Which antibody side chains suit an acidic loop-and-strand site on a tRNA pseudouridine synthase?

Start with an aspartate. It sits in a loop of the target, a tRNA pseudouridine synthase from Chloroflexota (the sequence may be only one domain of it), and several residues of the antibody's heavy chain crowd around it. Everything below, poses and binding outcomes alike, is computed from modeled structures, and no experiment has tested it.

Target sequence: MTGQDRYRATIEYDGTDFLGFQIQARGRTVQGEIEKTLQQVTQSSVRLDGAGRTDTGVHATGQVIAFNVKWKHSLTDLQRALNANLPDDIVISDLKL

Starting antibody, heavy and light variable domains: VH: EVQLLESGGDLIQPGGSLRLSCAASGVTVSDRATSWVRQAPGKGLEWVSIITPDGETYYADSVKGRFTISRDNSKNTLYLQMHSLRAEDTAVYYCARRGEDDRTHVWGKGTTVTVSS VL: DIVMTQSPSFLSASVGDRVTITCRASQGIRHFLAWYQQKPGKAPKLLIQALGRLASGVPSRFSGSGSGTEFTLTISSLQPEDFATYYCQQKYRRRRTFGQGTKVEIK

Backbone model:
Amino acid sequence: MTGQDRYRATIEYDGTDFLGFQIQARGRTVQGEIEKTLQQVTQSSVRLDGAGRTDTGVHATGQVIAFNVKWKHSLTDLQRALNANLPDDIVISDLKL
Amino acid sequence: EVQLLESGGDLIQPGGSLRLSCAASGVTVSDRATSWVRQAPGKGLEWVSIITPDGETYYADSVKGRFTISRDNSKNTLYLQMHSLRAEDTAVYYCARRGEDDRTHVWGKGTTVTVSS
Amino acid sequence: DIVMTQSPSFLSASVGDRVTITCRASQGIRHFLAWYQQKPGKAPKLLIQALGRLASGVPSRFSGSGSGTEFTLTISSLQPEDFATYYCQQKYRRRRTFGQGTKVEIK
């Protein structure tokens, strides 16, 4: 089997330094930073699902994301690793399968 | 290396106008939000204004309607246009933003505005 | 605006002491708080970012904790160069208000 599982998490972020949530041709985006961090932590290319519509510069709380990845450690370990490597304007919580 | 350099501070009479500049080097000024922060003599830090990458602007209530933040991307420079200056606007004015890797912050050295008769 | 209140406003300590400064927000700000150090005649310097993350080049004797409305900056063993004024700032709203500051003096 593929060994990938589907994860769900809640994010909160200060949108001040982002051009928006969704990846664009240029500029810093919330999706881009999270996907970069997932690559760093899991050593695989990961694409987020469930991107919400958020105005550029808007602070968001409680936004839900989902992604598929192979991870061999606990949920707590994944959440810690992600939060340790994310920029200080994004926090992940409530990581679940 | 990211650097910010403020200029344009001066001695001016109440009711006067000044424009402060914040020249950026090592980064593009529009890539991140940039704030103006001021500090009156012997006092604490006071947030004044911020401009976001997409050009949204926000102001402290004490300066709203009198100050305008803007930027000129061709000169890689942020501005604070100040009108109707009051004695309480006397302060060192700093600009500040995230550094190159988004995990550091950069502050300028400050420029001094003195509003006095 | 979110009012940030620091305590104490002044503190006197000896080299080697453990120093604790608190910052309270008038409403919840989740984890979006930063700490700055400022020495006389100098621009502020970022010390602590959200979730207590140290800024680049900051010694490990500095630490930050807390969430919601109550936050703490700790210096585990005060050094002569830590003689400064410390500010908290909320980054929860665009209107990024500061605490009134805590001046740390050597006995």
């Amino acid at each position: 089997m593929t060994g990938q599982d589907r994860y769900r998490a809640t994010i909160e972020y200060d949108g001040t330094d982002f051009l928006g949530f969704q990846i664009q041709a240029r500029g810093r985006t919330v999706q881009g930073e999270i996907e970069k961090t997932l690559q760093q932590v899991t050593q695989s290319s990961v694409r987020l699902d469930g991107a919400g519509r958020t105005d550029t510069g808007v602070h968001a709380t409680g936004q839900v994301i989902a992604f598929n990845v192979k991870w061999k450690h606990s949920l707590t370990d994944l959440q810690r690793a992600l939060n340790a490597n994310l920029p200080d304007d994004i926090v992940i919580s409530d990581l679940k399968l | 290396e990211v650097q910010l350099l403020e200029s344009g501070g001066d001695l001016i009479q109440p009711g006067g106008s000044l424009r402060l500049s914040c020249a950026a080097s090592g980064v593009t000024v529009s890539d991140r939000a940039t704030s103006w922060v001021r500090q009156a003599p012997g006092k604490g830090l006071e947030w004044v204004s911020i401009i976001t990458p997409d050009g949204e602007t926000y102001y402290a209530d004490s300066v709203k309607g009198r100050f305008t933040i803007s930027r000129d991307n061709s000169k890689n420079t942020l501005y604070l246009q100040m009108h109707s200056l009051r004695a309480e606007d006397t302060a060192v004015y700093y600009c500040a933003r995230r550094g190159e890797d988004d995990r550091t912050h950069v502050w300028g050295k400050g420029t001094t505005v003195t509003v006095s008769s | 605006d979110i009012v940030m209140t620091q305590s104490p406003s002044f503190l006197s300590a000896s080299v080697g002491d453990r120093v604790t400064i608190t910052c309270r927000a008038s409403q919840g700000i989740r984890h979006f708080l930063a700490w700055y150090q400022q020495k006389p005649g100098k621009a502020p310097k970022l010390l602590i970012q959200a979730l207590g993350r140290l800024a680049s080049g900051v010694p490990s004797r500095f630490s930050g904790s807390g969430s919601g409305t109550e936050f703490t900056l700790t210096i585990s063993s005060l050094q002569p160069e830590d003689f400064a004024t410390y500010y908290c700032q909320q980054k929860y709203r665009r209107r990024r208000t500061f605490g009134q500051g805590t001046k740390v003096e050597i006995k």

Numbering runs sequentially along each chain as shown, so it won't match standard antibody schemes. The aspartate is target Asp17. In the starting model, heavy-chain Arg98 forms salt bridges with it and with target Asp88 and Asp89, while heavy-chain Arg32 and Pro53 lie against it. The light chain covers target Glu12, Tyr13, Asp14 and His59, and reaches the stretch from Asn83 to Val91. Each trial below is compared with the incumbent, the best design so far, which at first is the starting antibody.

1. In the presence of heavy-chain Asp54 to Tyr (CDR-H2), light-chain Arg30 to Leu (CDR-L1) and light-chain Tyr92 to Phe (CDR-L3), predicted binding to the target appears unaffected, and the incumbent stays. Asp54 touches only target Thr56; Tyr54 also reaches Phe18 and Leu19. Leu30 still packs against Glu12 and Thr61 but gives up Arg30's salt bridge with Glu12. Phe92 swaps side-chain packing on His59 for a backbone hydrogen bond to it. New hydrophobic contact may offset the lost charge pair.

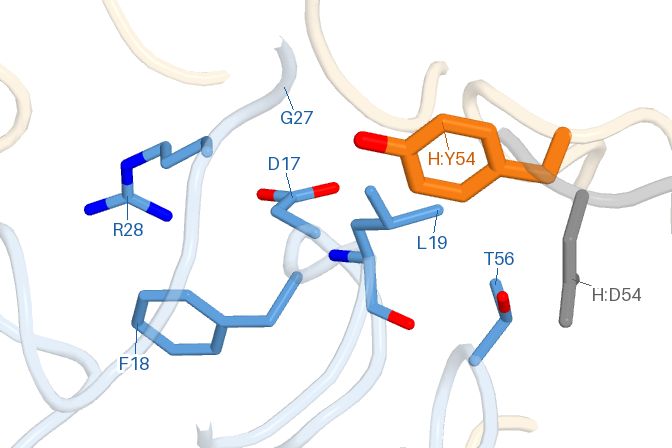
Heavy-chain Asp54 to Tyr, with the old side chain gray, the new one orange and target residues, including Phe18, Leu19 and Thr56, blue. In every panel, a dashed line is a polar contact in that particular model; only those that persist from model to model count as bonds in the text.

2. Adding heavy-chain Asp102 to Gln (CDR-H3) to the binder should make binding no different, by prediction; the incumbent stays. Asp102 pairs with target Arg28 but also sits near the like-charged Glu33. Gln102 loses the salt bridge, hydrogen-bonds to Glu33 and packs on Pro87. Losing an attraction and a repulsion together may roughly cancel.

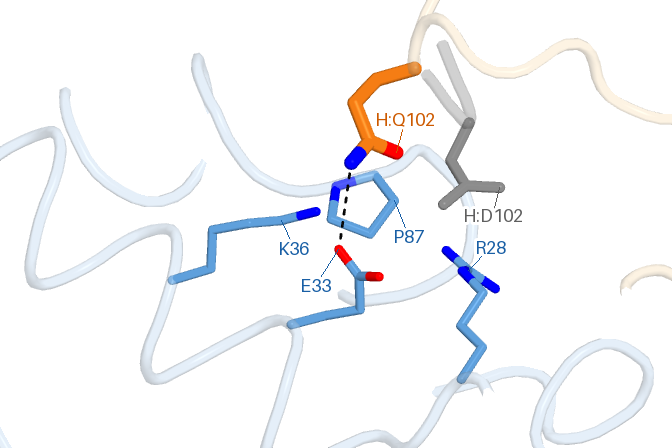
Heavy-chain Asp102 to Gln, the old binder laid onto the new pose, with target Arg28, Glu33, Lys36 and Pro87.

3. Predicted outcome of heavy-chain Asp102 to Asn, light-chain His31 to Lys (CDR-L1) and light-chain Gln49 to Lys (framework): the complex with the target is left unchanged, and so is the incumbent. Asn102 trades the Arg28 salt bridge for packing on Pro87. His31 only grazes Glu12, whereas Lys31 packs against it and forms a salt bridge. Residue 49 rests on Asp88 either way. The contacts don't show why the new charge pair brings no net gain.

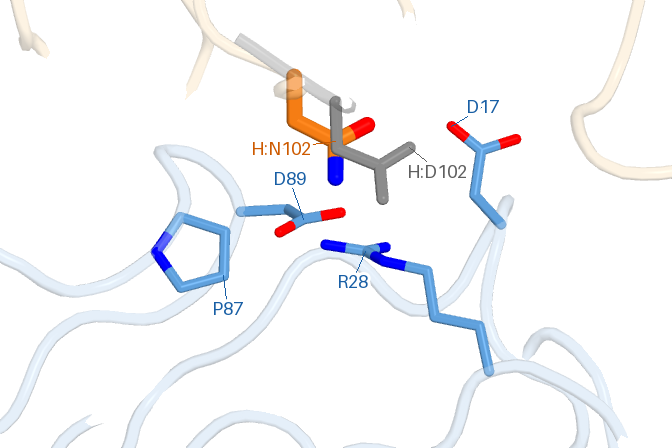
Heavy-chain Asp102 to Asn, with target Asp17, Arg28, Pro87 and Asp89.

4. In the presence of heavy-chain Asp31 to Thr (CDR-H1), light-chain Arg53 to Asp (CDR-L2) and light-chain Arg96 to Pro (CDR-L3), predicted binding appears diminished, and the incumbent stays. Asp31 has only marginal contact with Asp17. Arg53 hydrogen-bonds to the backbone of Asn83, Leu86 and Pro87, and Arg96 pairs with Asp14 and hydrogen-bonds to Thr16. The model can't place any of the three new side chains reliably. Removing two positive charges beside an acidic surface is a plausible cause, but the substitutions aren't separated.

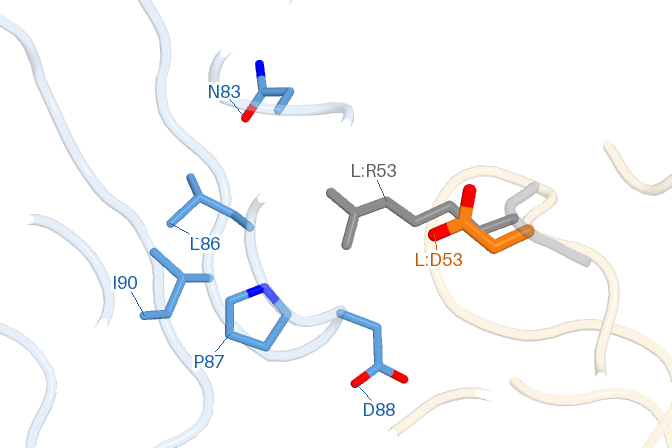
Light-chain Arg53 to Asp, with target Asn83, Leu86, Pro87, Asp88 and Ile90.

5. Adding light-chain Arg30 to Asn, Arg53 to Lys and Arg94 to Leu (CDR-L3) to the binder should make binding no different in the model, so the incumbent stays. Asn30 keeps Thr61 but loses Glu12. Lys53 still hydrogen-bonds to target backbone, now at Pro87 and Ile90, and packs on Asp88. Leu94 keeps only Thr16, dropping Gly57 and Val58. Lysine's retained charge and reach may help the set hold level.

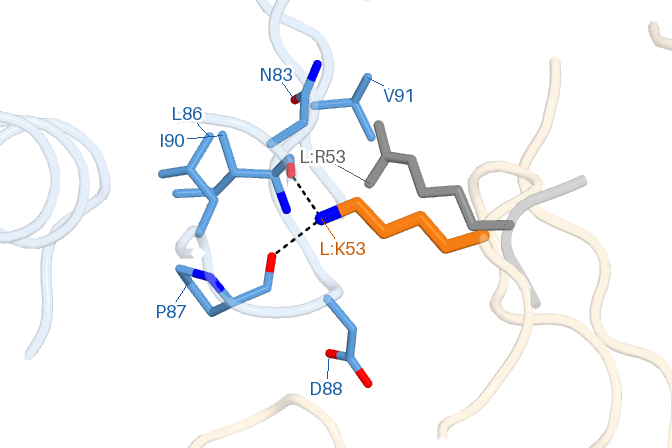
Light-chain Arg53 to Lys, the old binder laid onto the new pose, with target residues from Asn83 to Val91.

6. Predicted outcome of light-chain His31 to Arg: the complex with the target is stabilized, and this design becomes the incumbent. Where His31 hardly meets Glu12, Arg31 packs on it and forms a salt bridge. Nearby, light-chain Arg30 gains a hydrogen bond to Thr61, and Leu51 (CDR-L2) now packs on Glu12. This is a lone substitution, so the gain belongs to it, probably through the added charge pairing.

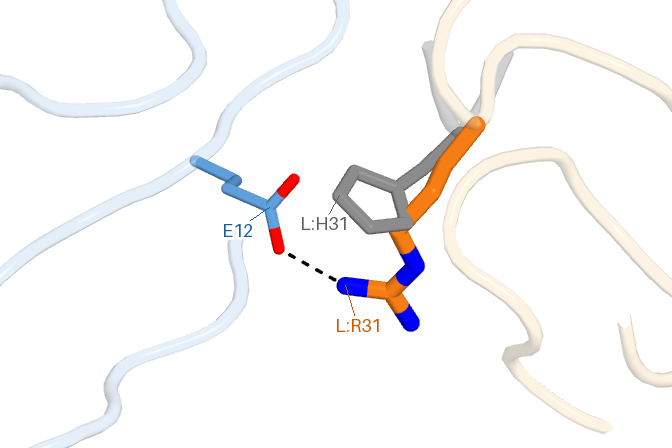
Light-chain His31 to Arg, the old binder laid onto the new pose, with target Glu12.

7. In the presence of heavy-chain Arg103 to Leu (CDR-H3), light-chain Phe32 to Trp (CDR-L1) and light-chain Leu51 to Asn, predicted binding appears greatly diminished, and the incumbent stays. Arg103 hydrogen-bonds to the backbone of Asn83, Ala84 and Leu86; Leu103 makes no lasting contact. Trp32 gains Glu12 and Asp89 but loses Thr61. Leu51 packs on Glu12, Tyr13 and Val91, and Asn51 on nothing. Two anchors vanish together, so the blame can't be divided.

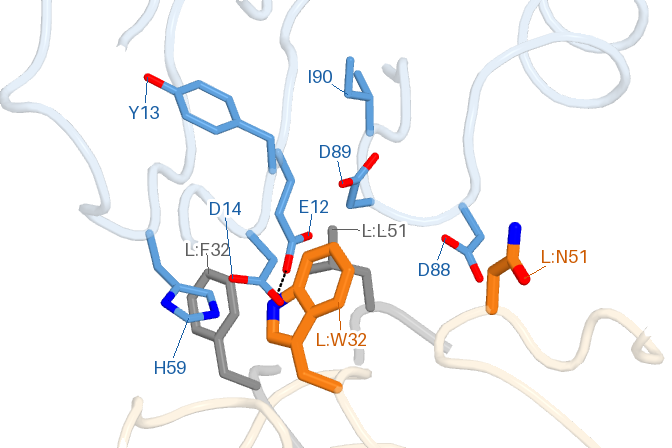
Light-chain Phe32 to Trp and Leu51 to Asn, with target residues including Glu12, Tyr13, Asp14 and His59.

8. Adding heavy-chain Glu56 to Ser (CDR-H2), heavy-chain Asp102 to Asn and light-chain Arg30 to Ser to the binder should make binding tighter, by prediction, and this design becomes the incumbent. Residue 56 has no steady contact before or after. Asn102 gives up the Arg28 salt bridge and the nearby like charge of Glu33, packs on Pro87 and keeps its backbone pairing with Asp88. Ser30 loses most of Arg30's hold on Thr61. Removing negative charge from a binder facing many acidic residues may help, but no single substitution can claim the gain.

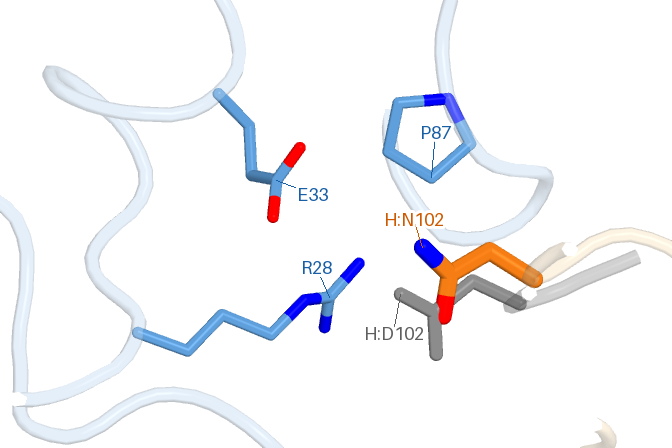
Heavy-chain Asp102 to Asn, with target Arg28, Glu33 and Pro87.

9. Predicted outcome of heavy-chain Pro53 to Lys (CDR-H2): the complex with the target is left unchanged, and the incumbent stays. Both residues pack on Asp17. Lysine's charge might be expected to help there, yet the model shows no salt bridge, which fits the flat result.

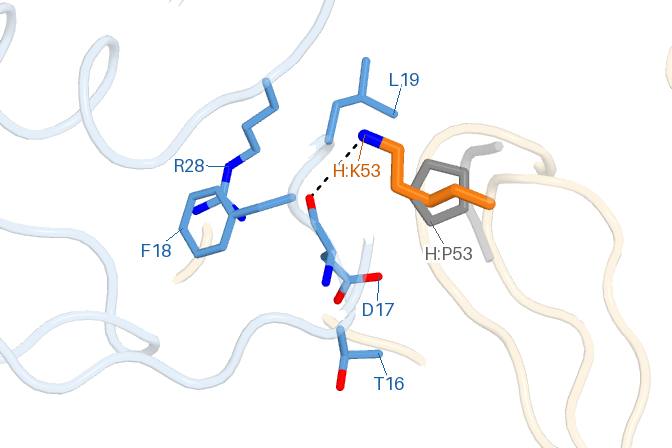
Heavy-chain Pro53 to Lys, with target Thr16, Asp17, Phe18, Leu19 and Arg28.

10. In the presence of heavy-chain Asn102 to His, predicted binding appears unaffected, and the incumbent stays. His102 keeps both the packing on Pro87 and the backbone hydrogen bond with Asp88, so little changes at this position.

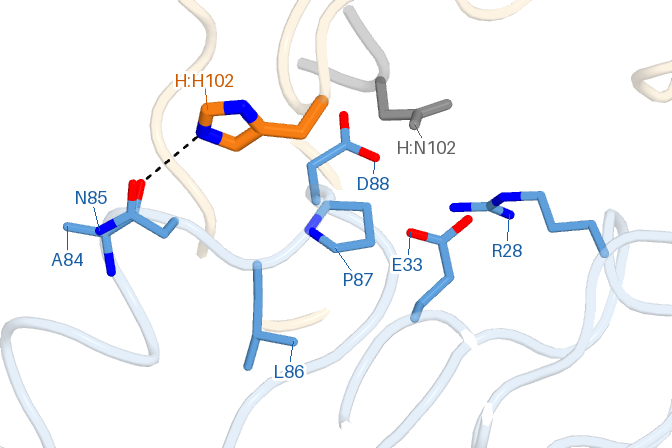
Heavy-chain Asn102 to His, with target residues including Arg28, Glu33, Pro87 and Asp88.

11. Adding heavy-chain Asn102 to Tyr to the binder should make binding no different in the model; the incumbent stays. The larger aromatic ring again packs on Pro87 with the Asp88 backbone pairing intact, and picks up no further target contact.

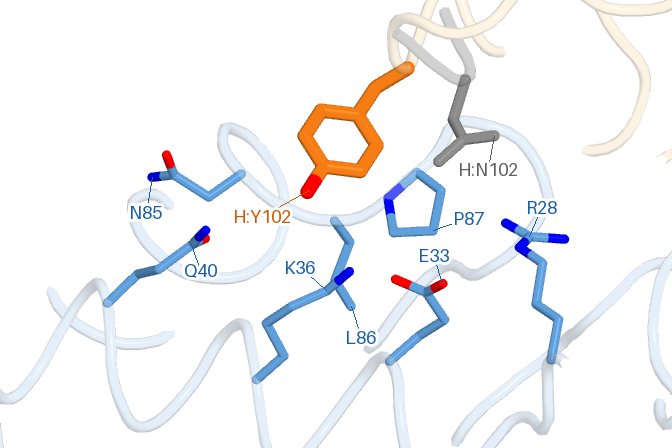
Heavy-chain Asn102 to Tyr, with target residues including Arg28, Glu33, Leu86 and Pro87.

12. Predicted outcome of heavy-chain Arg32 to Lys (CDR-H1): the complex with the target is left unchanged, and the incumbent stays. Lys32 packs on Asp17 and Arg28 just as Arg32 does. The positive charge is kept, which probably explains the tie.

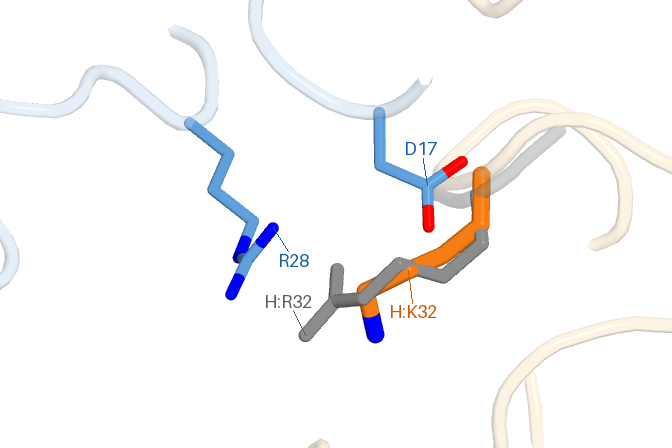
Heavy-chain Arg32 to Lys, with target Asp17 and Arg28.

13. In the presence of heavy-chain Arg32 to Ser, heavy-chain Pro53 to Thr and light-chain Arg53 to Thr, predicted binding appears diminished, and the incumbent stays. Ser32 hydrogen-bonds to Asp17 but no longer packs there, and Thr53 of the heavy chain makes only glancing contacts. Light-chain Arg53 hydrogen-bonds to the backbone of Asn83, Pro87 and Ile90; Thr53 merely packs on Asp88. Heavy-chain Arg98 also loses its salt bridges with Asp17 and Asp88. Two lost positive charges may matter, though the shares are unknown.

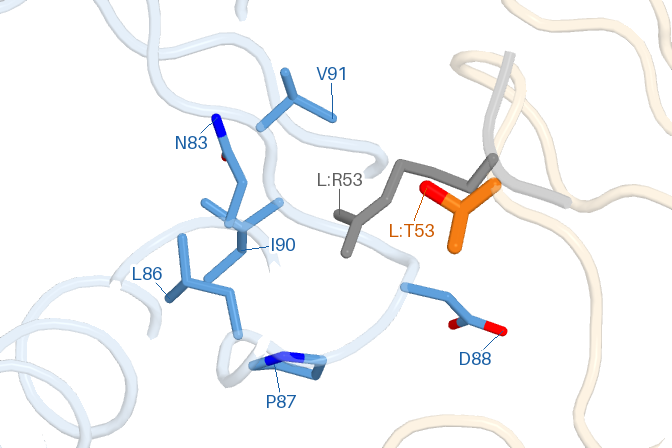
Light-chain Arg53 to Thr, with target residues from Asn83 to Val91.

14. Adding heavy-chain Thr104 to Ile (CDR-H3), light-chain Phe32 to Ile and light-chain Leu51 to Phe to the binder should make binding much weaker, by prediction; the incumbent stays. Thr104 matters little, with only slight contact to Asp88. Ile32 keeps Asp14 and His59 but loses Tyr13 and Thr61. Phe51 touches the same residues as Leu51, so contacts alone don't explain any penalty there. Losing the aromatic ring at 32 may contribute.

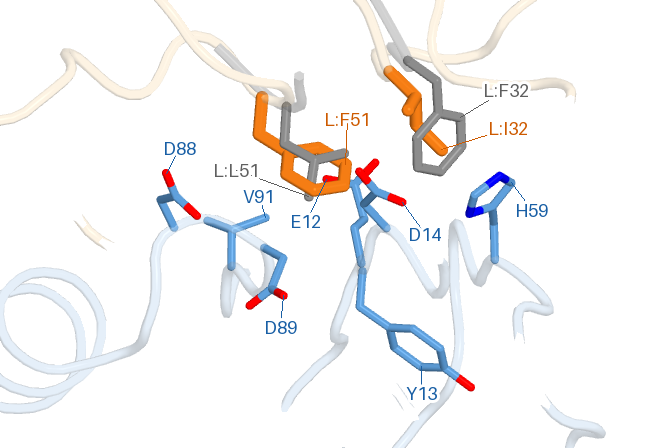
Light-chain Leu51 to Phe and Phe32 to Ile, with target residues including Glu12, Tyr13, Asp14 and His59.

15. Predicted outcome of heavy-chain Arg32 to Tyr: the complex with the target is destabilized, and the incumbent stays. Tyr32 still packs on Asp17 and Arg28, but it is uncharged. Since Lys32 holds level, the missing positive charge beside Asp17 is the likely reason.

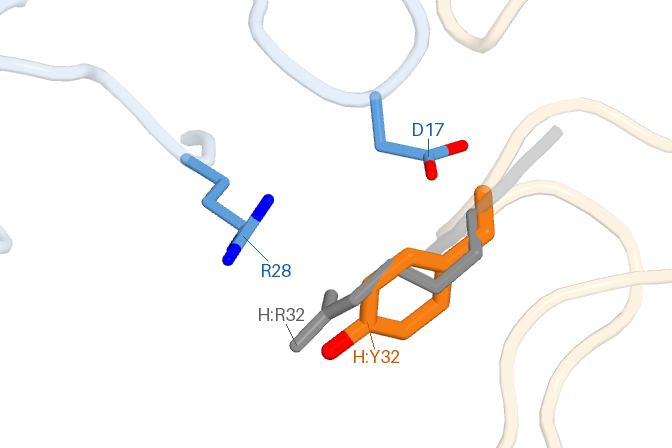
Heavy-chain Arg32 to Tyr, with target Asp17 and Arg28.

16. In the presence of heavy-chain Arg98 to Ile (CDR-H3), light-chain Phe32 to Tyr and light-chain Tyr92 to Val, predicted binding appears greatly diminished, and the incumbent stays. Ile98 abandons salt bridges with Asp17, Asp88 and Asp89. Tyr32 keeps all of Phe32's packing and adds hydrogen bonds to the backbone of Tyr13 and Ala60. Val92 loses the backbone hydrogen bond to His59. The lost charge pairs are the most obvious suspect, not a proven one.

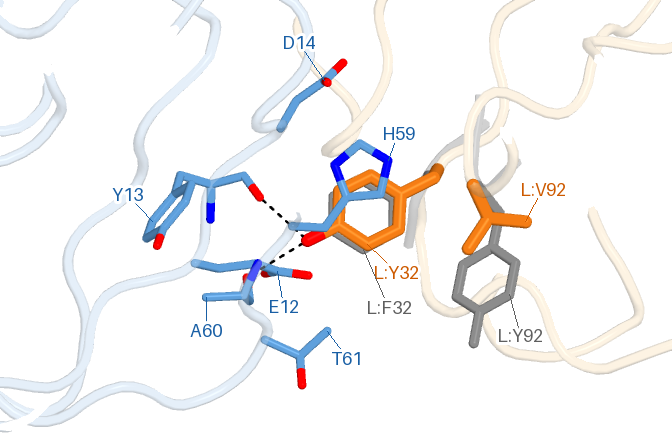
Light-chain Phe32 to Tyr and Tyr92 to Val, with target residues including Tyr13, His59 and Ala60.

17. Adding light-chain Leu51 to Val to the binder should make binding much weaker in the model; the incumbent stays. Leu51 packs on Glu12, Tyr13 and Val91, while Val51 holds no steady contact. Made alone, this substitution isolates the effect: the smaller side chain probably fails to fill the space.

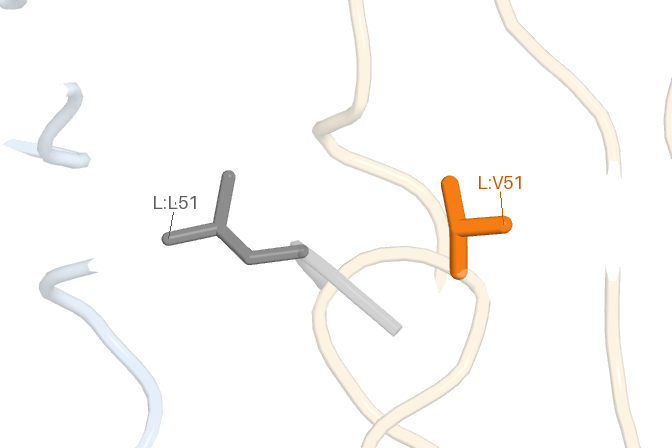
Light-chain Leu51 to Val, the old binder laid onto the new pose, with no target residue close enough to be drawn.

18. Predicted outcome of heavy-chain Arg103 to Val: the complex with the target is destabilized, and the incumbent stays. Arg103 hydrogen-bonds to the backbone of Leu86, and Val103 only brushes Asp88. A short hydrophobic side chain can't replace that polar contact, and new hydrogen bonds from other binder residues don't appear to make up for it.

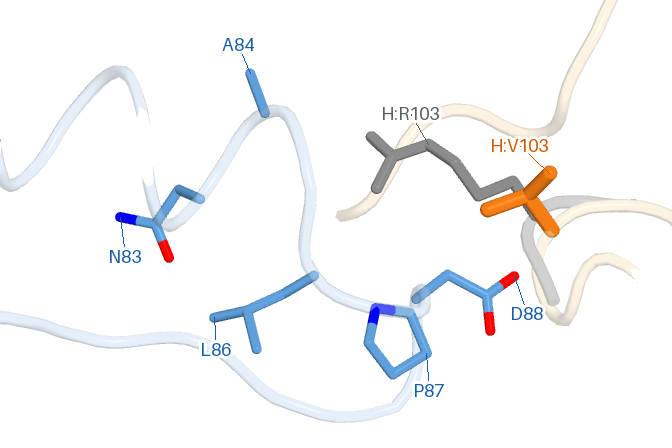
Heavy-chain Arg103 to Val, with target Asn83, Ala84, Leu86, Pro87 and Asp88.

The overall best is therefore the design from trial 8. It carries light-chain His31 to Arg and Arg30 to Ser, plus heavy-chain Glu56 to Ser and Asp102 to Asn. It is predicted to bind far better than the starting antibody, with moderate confidence in the modeled interface.

Best design, heavy and light variable domains: VH: EVQLLESGGDLIQPGGSLRLSCAASGVTVSDRATSWVRQAPGKGLEWVSIITPDGSTYYADSVKGRFTISRDNSKNTLYLQMHSLRAEDTAVYYCARRGEDNRTHVWGKGTTVTVSS VL: DIVMTQSPSFLSASVGDRVTITCRASQGISRFLAWYQQKPGKAPKLLIQALGRLASGVPSRFSGSGSGTEFTLTISSLQPEDFATYYCQQKYRRRRTFGQGTKVEIK

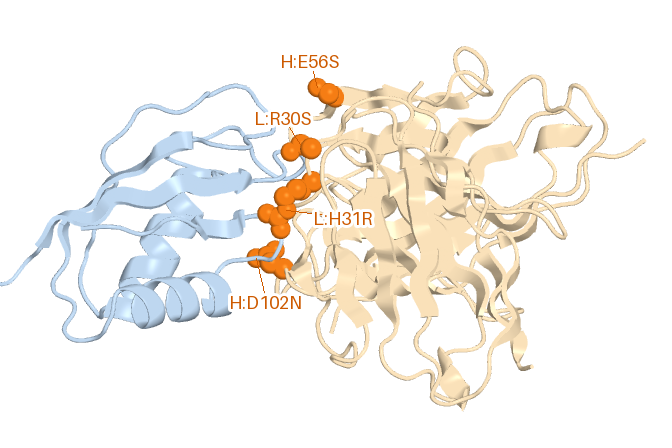
The whole complex, target pale blue and binder pale orange, with side chains that differ from the start as orange spheres.

What does this target want from a binder? The predictions favor positive charge facing its acidic residues. Arginine at light-chain 31, opposite Glu12, has the clearest support; lysine there came only in a mixed set that held level. Heavy-chain 32, beside Asp17, accepts arginine or lysine but not tyrosine. Heavy-chain 103 favors arginine over valine. Arginine also looks worth keeping at heavy-chain 98, and arginine or lysine at light-chain 53, though those positions were tested only in combinations.

Light-chain 51 favors leucine: valine alone is costly, and the sets containing asparagine or phenylalanine fare just as badly. Phenylalanine at light-chain 32 is the safe choice, though no trial isolates it. Heavy-chain 102 is forgiving, since asparagine, histidine and tyrosine come out level, and aspartate isn't needed there. Light-chain 30 doesn't need its arginine either. What the predictions advise against is stripping positive charge near Asp17 and the Asn83 to Val91 stretch, or shrinking the hydrophobic contact at light-chain 51.